The target was the divalent-cation tolerance protein CutA from Thermoplasmata, possibly a single domain of it. The site comprised parts of its helices, a strand and several loops, including a stretch near the C terminus. The binder was a nanobody.

Target sequence: MGHIIVLCTGSEGEATRIAKTLVEEHFVACANVIDAESFFWWNGHVQEEKEKLLIMKTREDVWDNLRDRIKELHSYELPEIIAVPVKYGLEDYLRWIEDMVGEKWKS

Starting nanobody: QVQLVESGGALVQPGGSLRLSCAASGFTVRDAYTRWYRQAPGKEREWVAGMLKYTGSTSYEDSVKGRFTISRDDARNTVYLQMNSLKPEDTAVYYCNVLDGSTYWGQGTQVTVSS

Backbone model:
Amino acid sequence: MGHIIVLCTGSEGEATRIAKTLVEEHFVACANVIDAESFFWWNGHVQEEKEKLLIMKTREDVWDNLRDRIKELHSYELPEIIAVPVKYGLEDYLRWIEDMVGEKWKS
Amino acid sequence: QVQLVESGGALVQPGGSLRLSCAASGFTVRDAYTRWYRQAPGKEREWVAGMLKYTGSTSYEDSVKGRFTISRDDARNTVYLQMNSLKPEDTAVYYCNVLDGSTYWGQGTQVTVSS
């Protein structure tokens, strides 16, 4: 069973709403929301934005669904949504992630 | 030409069971994130259950967990919501919903649980 950390940025109110929704709907086990200052190229200029960074923990096999749900919830035209694999984790914590994310459907 | 047609809504007694169906056309239910929502009179629409595309992993709102089961029949391109141990507070219009590139809603089916 693979696990991932998913990173996503948003405005304060939006980040909170997305974090709560994804946990409530069992897409992710945990969502941390922290302050971020973002610098990036957009429309030919370097932008400077104060926003929030969501750090989410979930199973790797829900990535496609999670990406699509975040896009549905997010107002940005091109939201930052990237994932990194969890190489190591406390075994009981990883099991907790599996328990909190939706149950696998069995025929 | 995505269409979702719910059916199976009825009047049932508390403790009863009901199975809702959502027949889909214009897309393959296996390839979409499928959901059930409900809206009680005077309340906002709330998420009830979801089934992930491909894996079919399921999740439920706390008040229905253990009583409701979302499922799908890929051959019939249909999503179901089996509702057991129904309570008066489950009274609502139930909507089928899918996320498949875009978000699509069915017309809803009325479930009434009344003693």

Residues were numbered sequentially along each chain, not by an antibody scheme. All structures and binding effects came from computation, not experiment. Mutations always refer to the nanobody.

## Round 1: G56I, S57Y, S59P

Together, these CDR2 mutations were predicted to be severely damaging. Binder G56 had grazed target E103 and W105, while S57 had hydrogen-bonded to target R59. Binder S59 had bonded to the backbone of target E25 and touched H26. The variant could not be placed reliably. Proline lacks serine's hydroxyl, but no one mutation could be blamed.

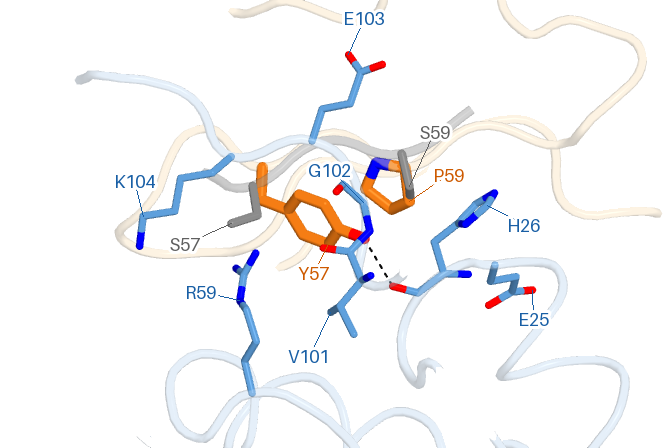
S57Y and S59P near target E25, H26, R59 and E103, with old side chains gray, new ones orange and target residues blue. Each close-up shows one of several predicted models, with close polar atoms joined by dashes; only those that persist from model to model count as bonds in the text.

## Round 2: T58R, L99I

With T58R in CDR2 and L99I in CDR3, the modelled interface deteriorated sharply. T58 had shared a backbone hydrogen bond with target E103, and L99 had rested against target D68 and E72. No dependable binding geometry emerged, leaving the cause unresolved.

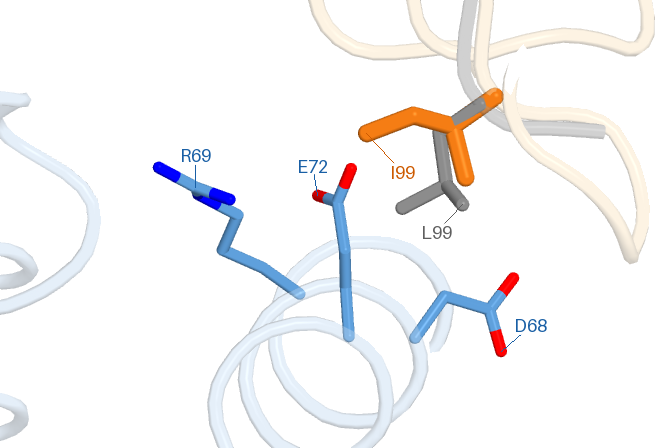
L99I, overlaid on the earlier design's pose, near target D68, R69 and E72.

## Round 3: Y54H

Y54H, in CDR2, was predicted to be advantageous and became the running best. The tyrosine had only brushed target D64, and the smaller histidine made no consistent target contact, so the contacts did not explain the gain.

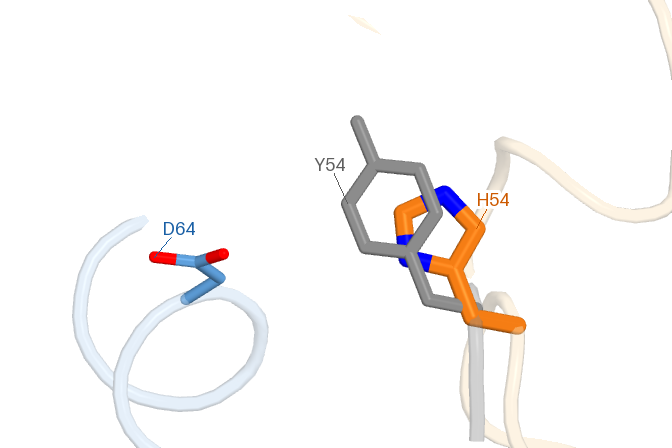
Y54H near target D64.

## Round 4: L52F, S57M

This CDR2 pair was far superior by the score and was carried forward. F52 met the same target residues as leucine had (F27, V62 and N65), but with a broader, aromatic surface. S57, by now only skimming target R59, G102 and E103, gave way to a methionine that lay against all three. Fuller packing at either position may have helped.

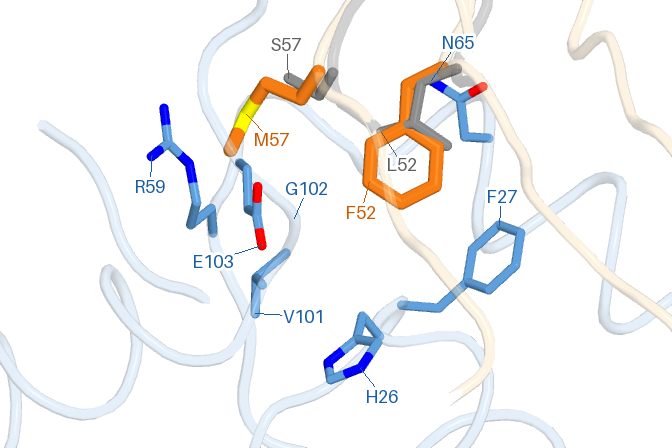
L52F and S57M among target F27, R59, N65, G102 and E103.

## Round 5: M57K

The predicted effect of M57K, in CDR2, was negative, and methionine stayed. Lysine still reached target G102 and E103, but it replaced methionine's packing against target R59 with a positive charge beside that arginine. Repulsion was a plausible cause.

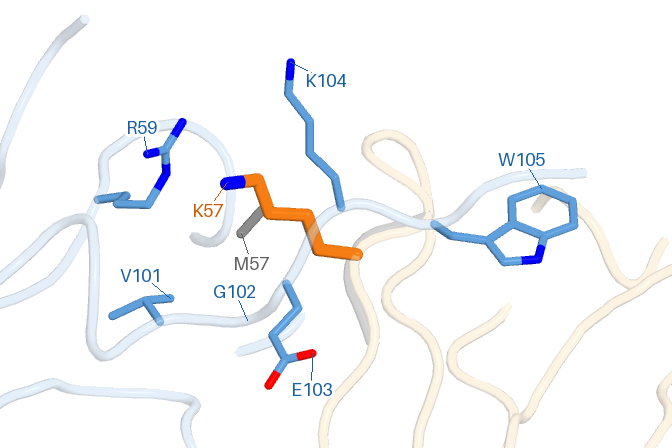
M57K beside target R59, G102 and E103.

## Round 6: R35K

R35K, in CDR1, proved far inferior by the score and was dropped. Both side chains formed a salt bridge with target E72 while lying near the like-charged R69. Elsewhere, binder T55 lost contact with target D61. Arginine's longer reach and extra hydrogen-bond donors may have mattered, though the contacts hardly explained so large a loss.

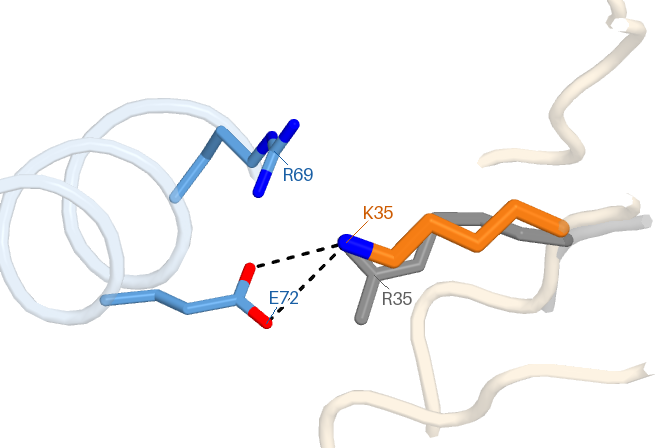
R35K with target R69 and E72.

## Round 7: Y33F

The modelled interface deteriorated with Y33F in CDR1, so tyrosine was kept. Either ring sat against target F27. The only chemical difference was the hydroxyl, for which the contacts showed no role.

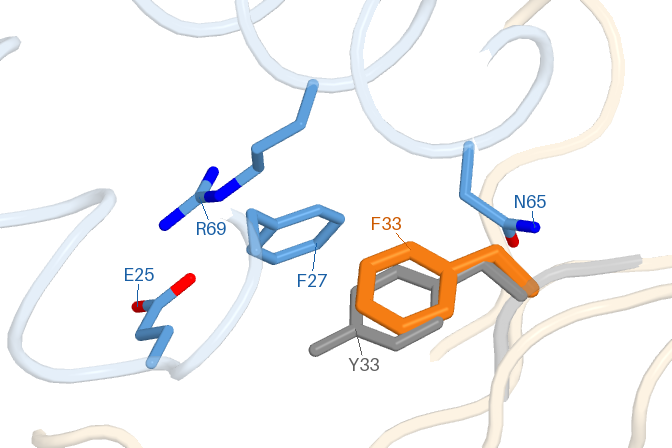
Y33F near target E25, F27, N65 and R69.

## Round 8: F52L, M57K

The predicted effect of this CDR2 pair was strongly negative, and neither was kept. The binder shifted: L52 retained target N65 but traded F27 and V62 for W105, while K57 left target R59, G102 and E103 for W105 and K106. Binder M51, K53 and T55 also lost contacts. M57K alone had cost less, suggesting that the F52 ring helped hold the loop in place.

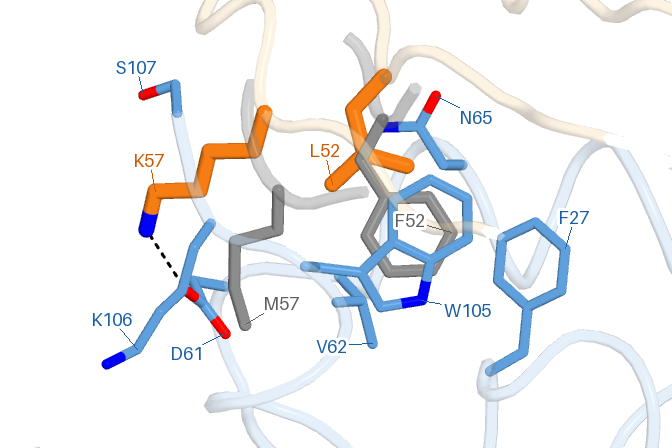
M57K and F52L with target F27, V62, N65, W105 and K106.

## Round 9: G56A

G56A, in CDR2, was predicted to be tolerated, with essentially no change, and the running best stood. The added methyl turned a glancing contact with target W105 into packing, and binder T58 gained a hydrogen bond to the backbone of target E103. Neither brought a net benefit.

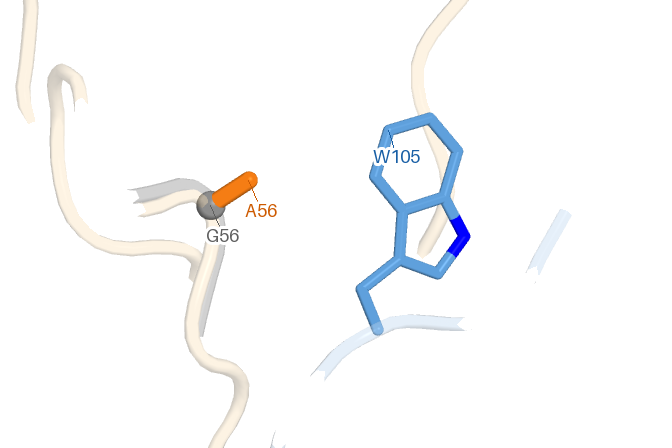
G56A beside target W105.

## Round 10: G56D, T58G, T103S

The modelled interface improved with G56D and T58G in CDR2 and T103S in CDR3, and all three entered the running best. Where glycine had just grazed target W105, D56 made backbone hydrogen bonds with it and lay against target K106, whose charge could suit an aspartate. G58 kept the backbone bond to target E103 but gave up threonine's contact with W105. S103 lost the hydrogen bond to target E72.

Binder M57 exchanged target G102 for K104, binder Y60 reached target E103, and binder T55 left target D61. Closer backbone pairing with the target's tail may have outweighed the losses, although no mutation was tested alone.

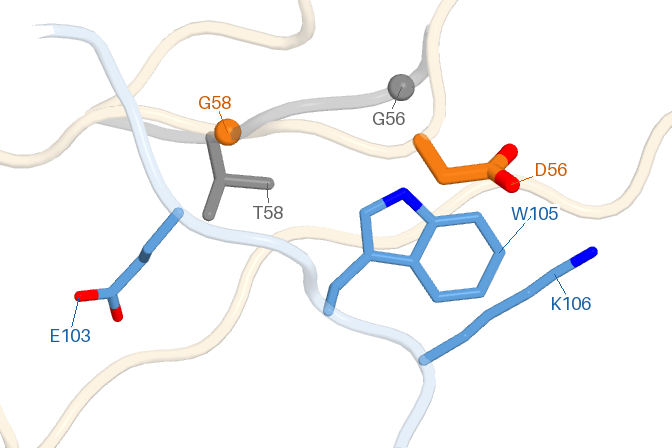
T58G and G56D along target E103, W105 and K106.

## Round 11: R35K, S59N

R35K in CDR1 with S59N in CDR2 was predicted to be highly damaging and was discarded. K35 lost the salt bridge, making only faint contact with target E72. N59 preserved the bond to the backbone of target E25 but no longer leaned on H26. A new hydrogen bond from binder D62 to target H26 evidently did not compensate.

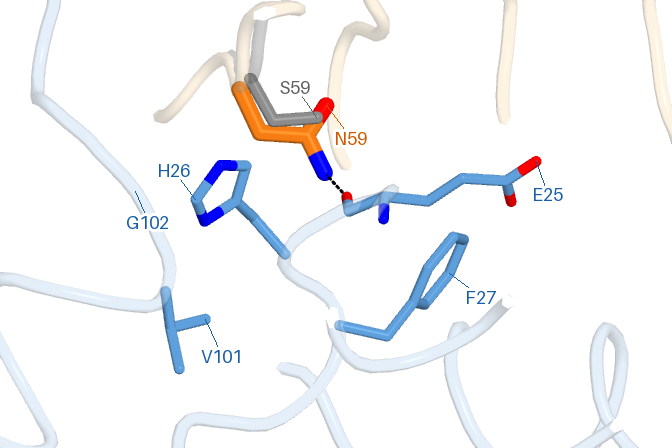
S59N near target E25, H26 and F27.

## Round 12: R35L, F52A, D56N

This combination, spanning CDR1 and CDR2, scored as far inferior to the running best. The model found no convincing placement for it. Leucine could not replace the R35 salt bridge to target E72, alanine removed the ring against target F27, V62 and N65, and asparagine neutralized the charge beside target K106. Any of these could have contributed.

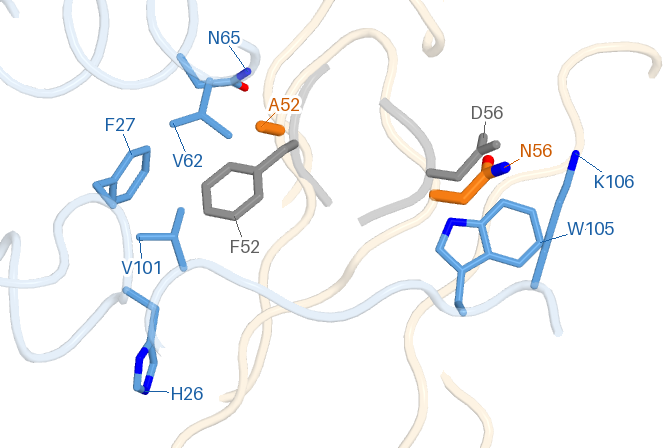
F52A and D56N, overlaid on the earlier design's pose, near target F27, V62, N65, W105 and K106.

## Round 13: Y33D, F52L, S59T

Y33D in CDR1, with F52L and S59T in CDR2, had a strongly negative predicted effect and was not adopted. The variant's position on the target was uncertain. Both rings that had met target F27 were gone, one replaced by a charge, and threonine added a branch beside target E25 and H26. Lost aromatic packing was a reasonable but unproven explanation.

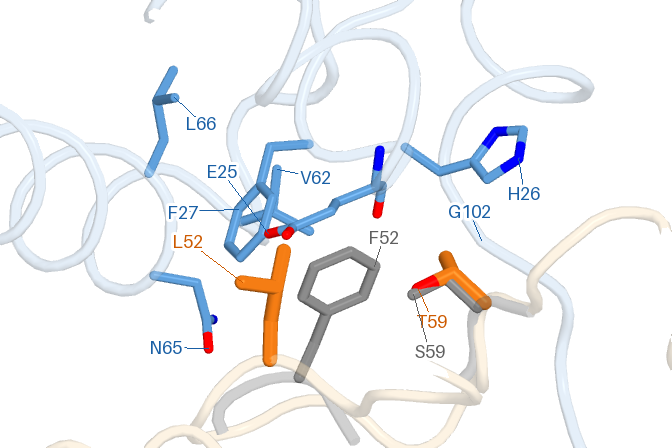
F52L and S59T, overlaid on the earlier design's pose, near target E25, H26, F27, V62 and N65.

## Round 14: R35K

On the updated running best, R35K in CDR1 was inferior by the score, and arginine remained. Lysine lost the salt bridge to target E72 yet stayed near the positive R69. Binder Y33 gained contacts with target E25 and R69, but binder K53 lost its packing against target D64 and N65. With round 6, this suggested that positive charge alone was insufficient here.

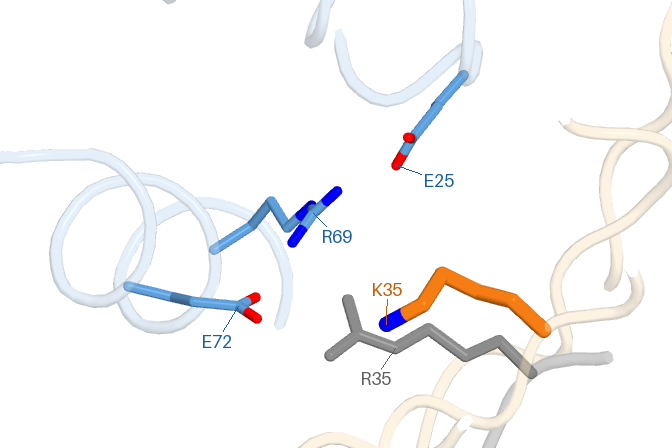
R35K among target E25, R69 and E72.

## Round 15: Y33F

Repeated on the same running best, Y33F in CDR1 was predicted to be very damaging and was rejected. Contact with target F27 persisted, as in round 7. The hydroxyl appeared to matter for a reason the contacts did not reveal.

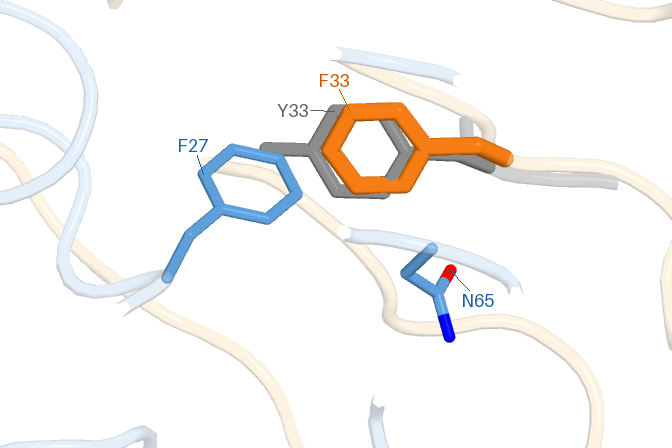
Y33F beside target F27 and N65.

## Round 16: D56H, G58I

The modelled interface deteriorated greatly with these CDR2 mutations, and the running best was unchanged. D56 and G58 had paired with the backbone of target W105 and E103, whereas the variant had no trustworthy bound arrangement. Bulkier side chains may have disturbed that pairing, but their effects could not be separated.

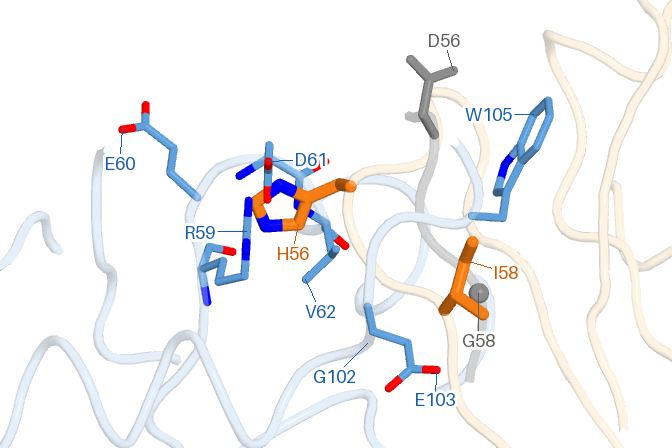
D56H and G58I, overlaid on the earlier design's pose, near target R59, D61, E103 and W105.

## The final design

The best design overall came from round 10 and carried L52F, Y54H, G56D, S57M, T58G and T103S. It was far superior to the start by the score, and its interface was predicted with confidence.

Final nanobody: QVQLVESGGALVQPGGSLRLSCAASGFTVRDAYTRWYRQAPGKEREWVAGMFKHTDMGSYEDSVKGRFTISRDDARNTVYLQMNSLKPEDTAVYYCNVLDGSSYWGQGTQVTVSS

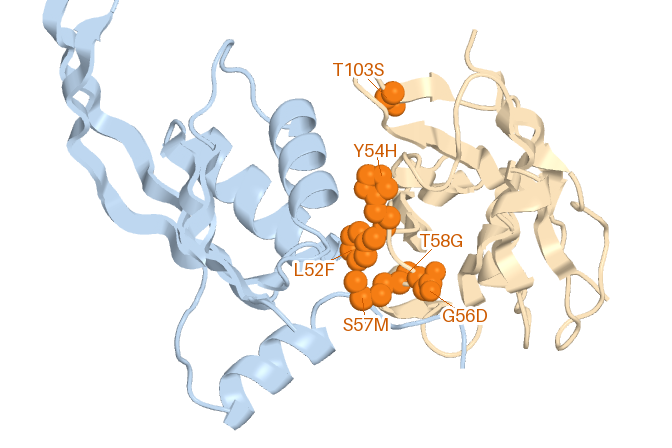
The whole final complex, with the target pale blue, the binder pale orange and side chains that differ from the start as orange spheres.

## What the predictions favored

CDR2 carried most of the interface. The predictions favored an aromatic ring at binder position 52 against target F27, V62 and N65, and a long, uncharged methionine at 57 beside target R59. They also favored backbone pairing with target W105 and E103, supplied by D56 and G58, though these were only tested together with T103S. Histidine was preferred to tyrosine at 54. In CDR1, the preferences were tyrosine at 33 against target F27, and arginine at 35 bridging to target E72.

Binder S59 and L99 stayed in place, but were varied only in combinations. Other contacts went untested: binder K53 formed a salt bridge with target D68, binder W47 met target E25, and binder M51, S71 and R72 lay against target W105.

The predictions argued against lysine at binder position 35 or 57, and against removing the Y33 hydroxyl. Less certainly, because the evidence came from combinations, they disfavored shrinking F52, replacing S59, or adding bulky side chains at 56 and 58.